The target is a halobacterial output domain-containing protein from unclassified Halobacteriales, possibly just one domain of it.

Target sequence: MSQSTTIRMSEFDVEGTEPLSRTIYGAVAEAKGVDPLDLAPLAQVIDCDSLDKFVAQSSDNVTFSIQFEYAGCRVTITETEISIDPKEDS

Starting nanobody, numbered sequentially along the chain: EVQLVESGGGLVQAGGSLRLFCAASGFTVSDYMVAWLRQAPGKRREWVALILLNGSTNYADSVKDRFTISRDNAKNTVSLQMNSLKPEDTAIYFCARYNDDEPVLWGQGTQVTVSS

Predicted structure:
């Protein structure tokens, strides 16, 4: 299983201030084909409120790539997108 | 009043180590998220390391396993231990404080130069 999901920040930012956690939950659930309510709490792996503040306050002059593992996926957050990459089975 | 002051920069040989410090004045550092960023000549400022309110840390891939961000609440500082330094790490390093109700607070920056 290796389907990646990418969400552009421009689509996210145009509508306002939706929490990153909601976007990450939805994207990971979709990538894994499961109900979001079946996922472990995101707060167990990252401080979503702090992350929201960092992303919201970063200017276009700042590049970043924040990576963490959640629910069997590698989550990458950059200034332009959120990417969900399911980990390869070993 | 409210400020961040970076220190610990300097000239170091490739493969060497440096420890940067970010001293906070006028606020308690553990109440905020703090990041280290760097800017090399001719490049955009890039994020290097982040310590979140709950103490968890994240790193840019280019520095992962070589750099360590930590917080010393007793000294009201955040530090960046930089090991196995490469010429590509040459940059001005900044610490920054993030808060949703206030503008980002930047330090003045400290120069790190890694010679080959």
């Amino acid at each position: 299983m290796s389907q990646s999901t990418t969400i552009r920040m421009s689509e996210f930012d145009v509508e306002g201030t939706e929490p990153l956690s909601r976007t990450i939950y939805g994207a990971v659930a979709e990538a894994k084909g499961v109900d979001p309510l079946d996922l472990a709490p995101l707060a167990q792996v990252i401080d979503c409120d702090s992350l929201d503040k960092f992303v919201a306050q970063s200017s276009d002059n700042v590049t970043f790539s924040i990576q963490f593992e959640y629910a069997g996926c590698r989550v990458t957050i950059t200034e332009t997108e959120i990417s969900i990459d399911p980990k390869e089975d070993s | 009043e409210v400020q961040l002051v970076e220190s610990g920069g300097g000239l170091v040989q490739a493969g060497g180590s440096l420890r940067l410090f970010c001293a906070a004045s006028g606020f308690t550092v553990s109440d905020y998220m703090v990041a280290w960023l760097r800017q090399a000549p001719g490049k955009r400022r890039e994020w290097v390391a982040l310590i979140l309110l709950n103490g968890s840390t994240n790193y840019a891939d280019s520095v992962k396993d070589r750099f360590t961000i930590s917080r010393d609440n007793a000294k009201n500082t955040v530090s960046l231990q930089m090991n196995s330094l490469k010429p590509e790490d040459t940059a001005i390093y900044f610490c920054a404080r993030y808060n949703d109700d206030e503008p980002v607070l930047w330090g003045q920056g400290t120069q790190v130069t890694v010679s080959s």

All structures here are computed, so read every effect on binding as a prediction, not a measurement.

## Round 1: M33L, L53S

When you put M33L and L53S into the binder, predicted affinity falls. In the starting design, CDR1 Met33 rests against the target's helical Ser50, Lys53 and Phe54, while CDR2 Leu53 only grazes the target. The variant has no reliable modelled pose, so its contacts can't tell us which mutation hurts. The start remains the incumbent.

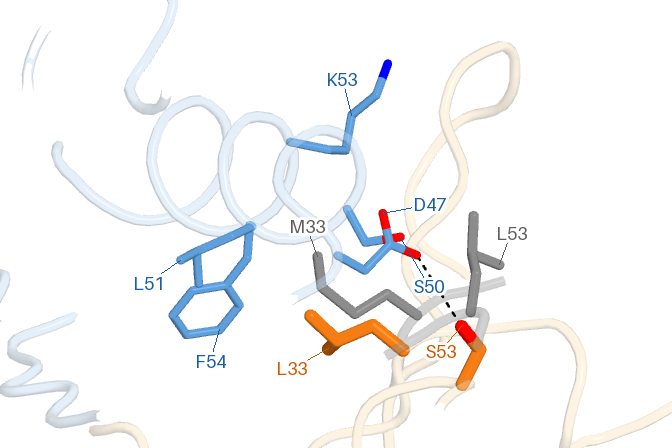
M33L and L53S near target Asp47, Ser50, Leu51, Lys53 and Phe54, with old side chains gray, new ones orange and target residues blue. Only one of the repeated predictions is pictured each time, with dashes for its possible hydrogen bonds; the discussion ignores those that don't recur across predictions.

## Round 2: N58L, N99S

Next to the incumbent, the N58L/N99S variant is predicted to bind far better. CDR2 Asn58 lies against target Ile66 and hydrogen-bonds to the backbone of target Gln67. Leucine trades those contacts for one with target Ile46, plausibly a better match for this greasy patch. In CDR3, Ser99 keeps asparagine's backbone hydrogen bond to target Gln57, and binder Asp100 gains a salt bridge to target Lys53. The mutations share the credit, and both carry forward.

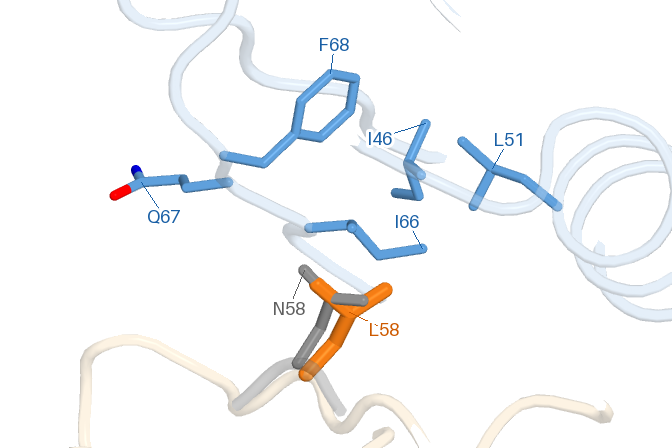
N58L with target Ile46, Leu51, Ile66, Gln67 and Phe68.

## Round 3: V29L, L53R

The predicted effect of V29L with L53R, judged against the incumbent, is about neutral. CDR1 position 29 makes no lasting target contact as either residue. Binder Arg53 hydrogen-bonds to target Ser50, which leucine only brushes, but the salt bridge from binder Asp100 to target Lys53 disappears. The gain and loss may cancel. Neither mutation is kept.

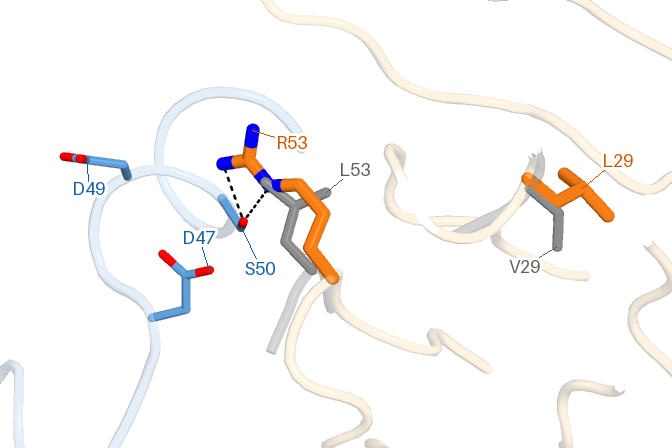
L53R and V29L, shown with target Asp47, Asp49 and Ser50.

## Round 4: L53S, L58N, D101Y

I'd call L53S, L58N and D101Y together a heavy loser for predicted binding. In the incumbent, Leu53 hardly reaches the target, Leu58 contacts target Ile46, and CDR3 Asp101 has no steady partner. The variant yields no trustworthy pose. Losing the hydrophobic side chain at 58 is a reasonable suspect, but the other mutations could matter too. The incumbent stays.

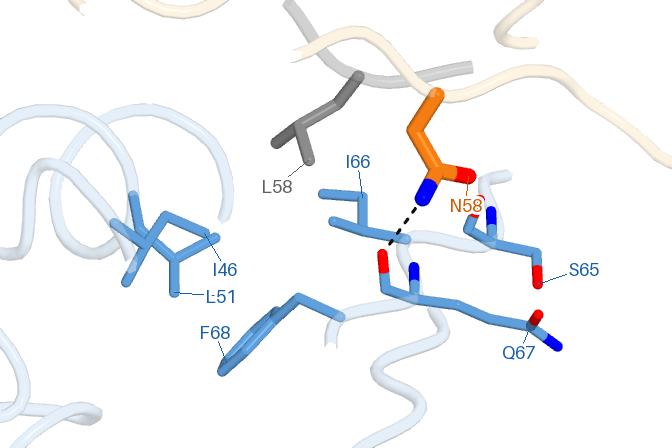
L58N with target Ile46, Leu51, Ser65, Ile66, Gln67 and Phe68.

## Round 5: L53R, D100P, V104T

L53R, D100P and V104T bring a gain in predicted binding. Replacing the loosely touching leucine, binder Arg53 now forms a salt bridge with target Asp47 as well as a hydrogen bond to target Ser50. In CDR3, Pro100 gives up aspartate's salt bridge to target Lys53 and sits against target Asp49, while Thr104 loosens valine's contact with target Gln57.

The wider fit shifts too. Framework Arg44, Arg45 and Glu46 gain contacts along the target's Asn61–Thr63 loop, while binder Met33, Leu50 and Leu52 lose some with the helix. Since L53R gave no net gain in round 3, its value may depend on the accompanying CDR3 changes. All three carry forward.

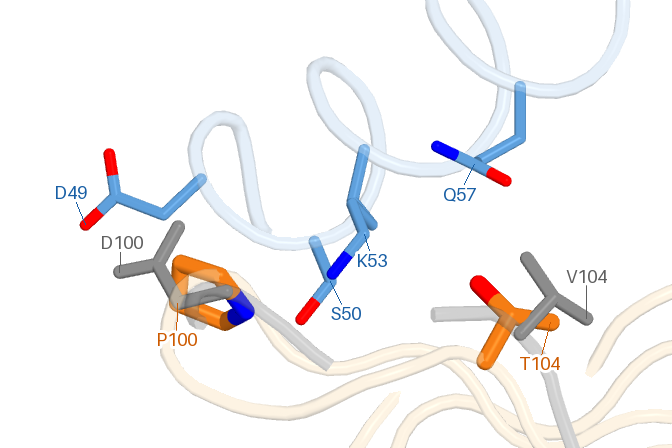
D100P and V104T with target Asp49, Ser50, Lys53 and Gln57, the old binder laid onto the new pose.

## Round 6: T104I

Put T104I into the binder and predicted affinity drops. Threonine skims target Lys53 and Gln57, whereas isoleucine presses against Gln57. Binder Leu50 gains contact with target Ile66, and the Pro100 backbone gains a hydrogen bond to target Lys53, but binder Ser99 and Glu102 lose their backbone bonds to that lysine. My inference is that the larger side chain nudges CDR3 into a poorer arrangement. Thr104 stays.

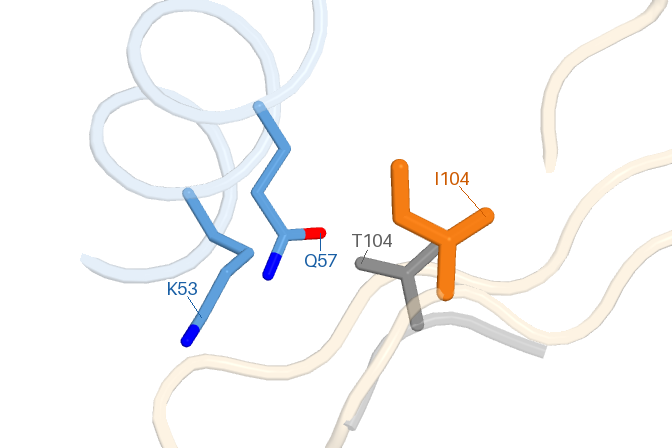
T104I with target Lys53 and Gln57.

## Round 7: L52G

Compared with the incumbent, the L52G variant binds better in the model. Removing this CDR2 side chain sacrifices a contact with target Ile46, and glycine only brushes target Asp47. The neighbors benefit, though. Binder Arg53 settles against Asp47 and adds a backbone hydrogen bond to it, and binder Asn54 bonds to the backbone of target Ala43. Framework Arg45 loses contact with target Val62.

Glycine's small size or backbone freedom probably lets CDR2 fit more closely. This variant becomes the incumbent.

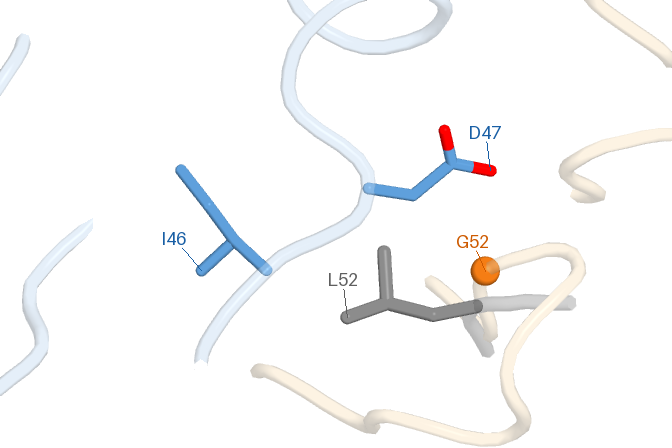
L52G with target Ile46 and Asp47.

## Round 8: Y98F, E102I

The effect of Y98F with E102I is a reduction in predicted binding. Both sit in CDR3. Phe98 lies against target Lys53 and Phe54 just as tyrosine does, and Ile102 keeps glutamate's backbone hydrogen bond to that lysine. The pair removes a hydroxyl and a negative charge near a positive residue, but the unchanged contacts don't explain the loss. Neither is kept.

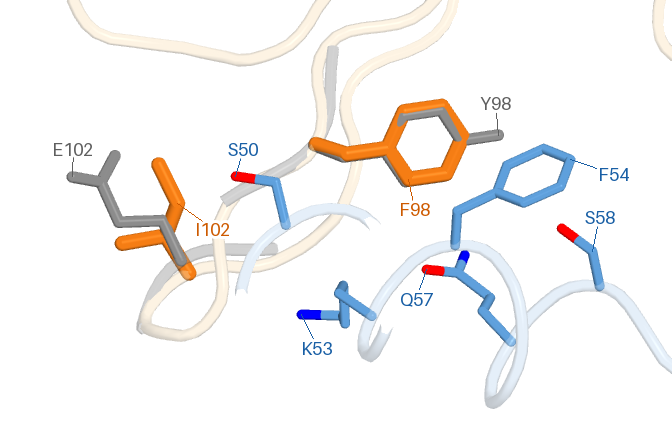
Y98F and E102I with target Ser50, Lys53, Phe54, Gln57 and Ser58.

## Round 9: G52A, S56T, S99Y

I'd count G52A, S56T and S99Y as a losing combination for predicted binding. Ala52, like glycine, makes only glancing contact, while CDR2 Thr56 meets target Ile46 more firmly than serine does. Tyr99 lacks serine's backbone hydrogen bond to target Lys53. Binder Asn54 also loses its bond to target Ala43, and binder Glu46 leaves target Thr63. Added bulk may push CDR2 back out, though no mutation is isolated. The incumbent stands.

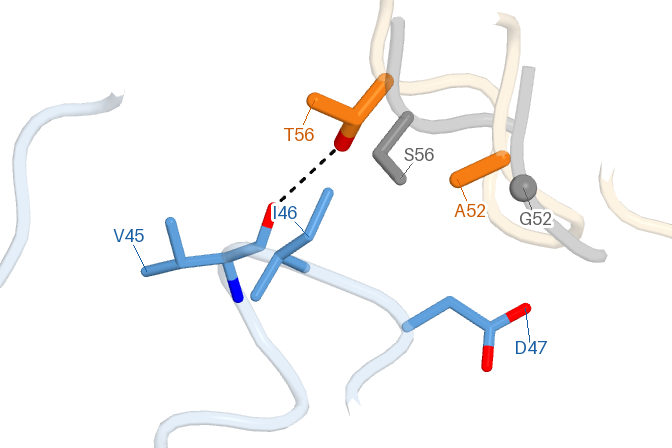
S56T and G52A with target Val45, Ile46 and Asp47.

## Round 10: L58F, S99I

L58F with S99I produces a large loss in modelled binding. Binder Leu58 by now rests on Phe68 in the target's strand, and phenylalanine extends that contact to target Ile46 and Ile66. Position 99's backbone bond moves from target Lys53 to Gln57. Meanwhile, binder Met33, Glu46 and Asn54 lose their contacts with target Leu51, Thr63 and Ala43, respectively. The ring or the branched isoleucine may be displacing the binder, so touching more residues locally needn't help. Both are dropped.

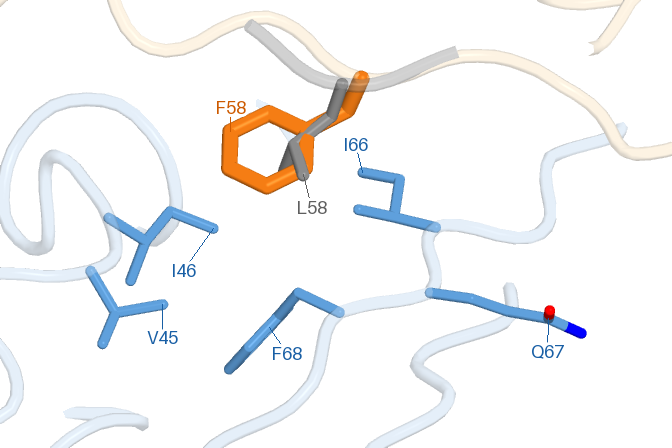
L58F with target Val45, Ile46, Ile66, Gln67 and Phe68.

## Round 11: L50M, L58I, Y98H

When you introduce L50M, L58I and Y98H, predicted affinity falls sharply. In the incumbent, CDR2 Leu50 lightly touches target Leu51 and Ile66, Leu58 meets target Phe68, and Tyr98 covers target Lys53 and Phe54. These modest-looking swaps all alter contacts with largely hydrophobic surface, but without a dependable pose I can't assign blame. None carries forward.

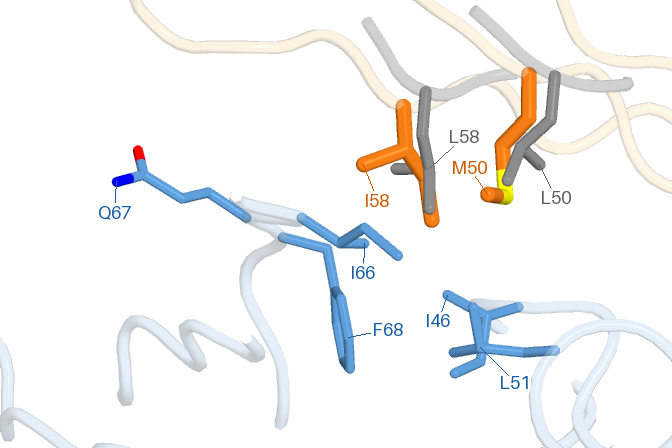
L58I and L50M with target Ile46, Leu51, Ile66, Gln67 and Phe68.

## Round 12: R53H, Y98P, S99D

Next to the incumbent, the R53H/Y98P/S99D variant is expected to bind far worse. The model finds no convincing pose. Histidine is shorter than arginine and mostly uncharged, making it an unlikely substitute in the salt bridge to target Asp47. Proline removes the ring lying on target Lys53 and Phe54, and Asp99 adds charge where serine's backbone bonds to that lysine. Any of these could contribute, and the incumbent stays.

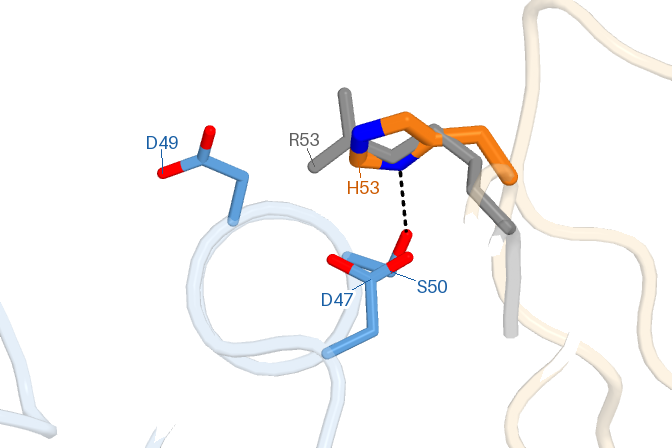
R53H with target Asp47, Asp49 and Ser50.

## Round 13: G52L, R53L

Judged against the incumbent, G52L with R53L gives a large reduction in predicted binding. This restores both starting leucines. Leu52 lies against target Asp47 and Ser50, but Leu53 only grazes them, losing arginine's salt bridge and hydrogen bonds. Binder Asn54 lets go of target Ala43, and other contacts reshuffle. Round 7 already favors glycine at 52, and the steeper change here suggests that arginine matters too. Neither reversion is kept.

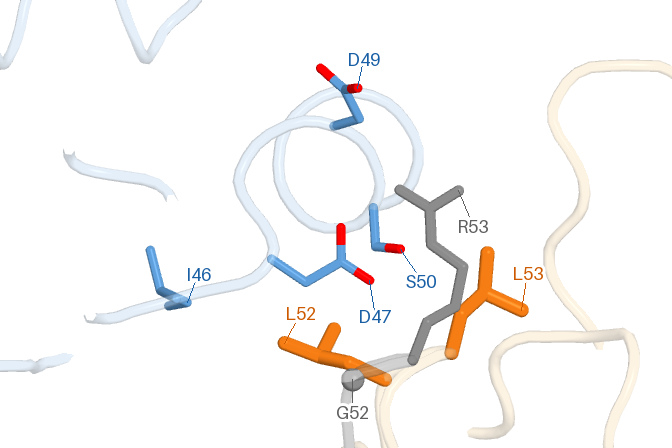
R53L and G52L with target Ile46, Asp47, Asp49 and Ser50.

## Round 14: R53A, P100G

I'd call R53A with P100G a big loser for computed binding. Alanine cannot reproduce arginine's side-chain bonds to target Asp47 and Ser50. Glycine removes the proline ring that meets target Asp49 and probably makes CDR3 floppier. No credible pose emerges and the two effects can't be separated. The incumbent is unchanged.

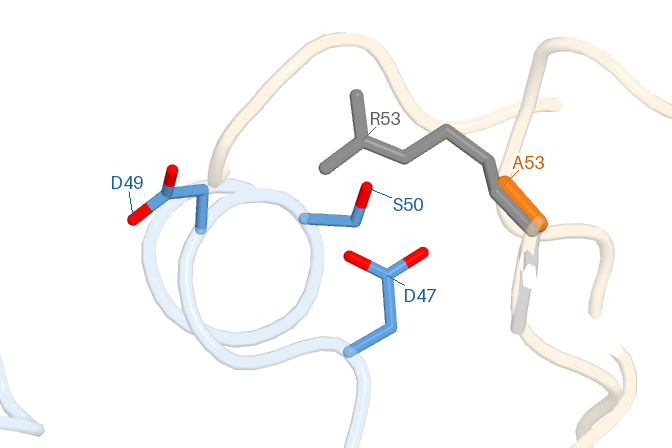
R53A with target Asp47, Asp49 and Ser50, the variant laid onto the earlier design's pose.

## Round 15: T104V

T104V makes essentially no difference to predicted binding. Valine restores firmer contact with target Gln57, while binder Glu46 loses touch with target Thr63. This suggests that V104T was not the main source of round 5's gain. Valine and threonine are similar in size, so size may matter more than polarity here, given the loss with isoleucine. Thr104 stays.

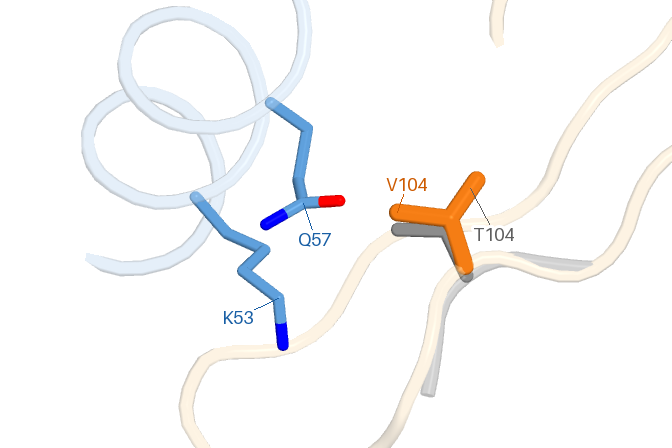
T104V with target Lys53 and Gln57.

## Round 16: S99R

With S99R in the binder, predicted affinity roughly holds. Arginine only skims target Ser50 and Lys53, and both serine's backbone bond to Lys53 and binder Glu46's contact with target Thr63 disappear. Those contacts therefore seem dispensable, which cautions against blaming them for the losses in rounds 9 and 10. Ser99 stays.

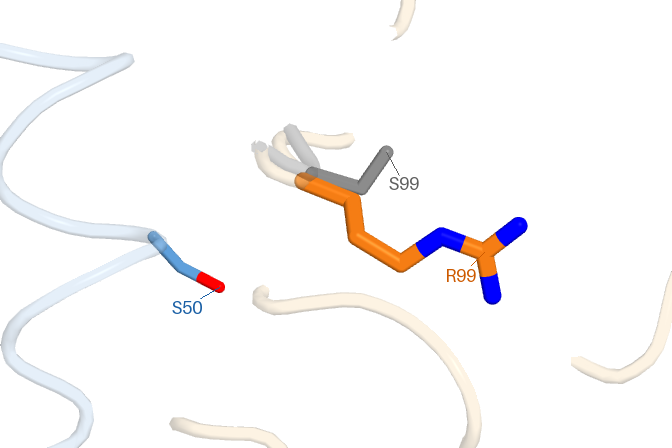
S99R with target Ser50.

## What the target wants

The best design is the round 7 variant, carrying L52G, L53R, N58L, N99S, D100P and V104T. It has a confidently modelled interface and is predicted to bind far better than the start.

Final sequence: EVQLVESGGGLVQAGGSLRLFCAASGFTVSDYMVAWLRQAPGKRREWVALIGRNGSTLYADSVKDRFTISRDNAKNTVSLQMNSLKPEDTAIYFCARYSPDEPTLWGQGTQVTVSS

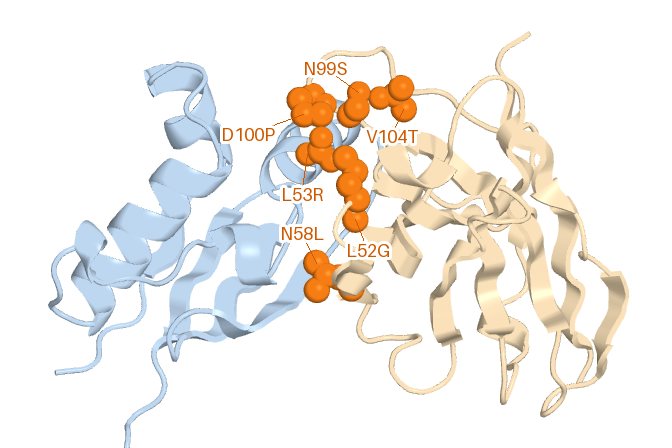
The whole final complex, with the target pale blue, the binder pale orange and side chains that differ from the start as orange spheres.

The predictions favor a hydrophobic center with polar contacts around it. Binder Met33, Trp47 and Tyr98 gather around target Phe54, and Leu58 meets target Phe68. Framework Leu37 and Arg44 through Trp47 hold the target's Asp60–Ile66 stretch, partly through backbone pairing with Thr63. Those framework residues are never mutated, so their importance rests on the structures alone.

In CDR2, the models favor glycine at 52 beside a long, positive arginine at 53 that reaches target Asp47 and Ser50, with Asn54 bonding to target Ala43. In CDR3, they favor keeping Tyr98, Pro100 and Glu102 along the target helix, though each is tested only in combination. Position 99 accepts serine or arginine, and 104 accepts threonine or valine.

The predictions argue against leucine at 52, isoleucine at 104 and, less directly, giving up Arg53. Every variant replacing Leu58 with asparagine, phenylalanine or isoleucine also fares far worse, though always alongside other mutations. Avoid adding bulk just to gain a local contact, since the clearest single-mutation gain here comes from removing a side chain.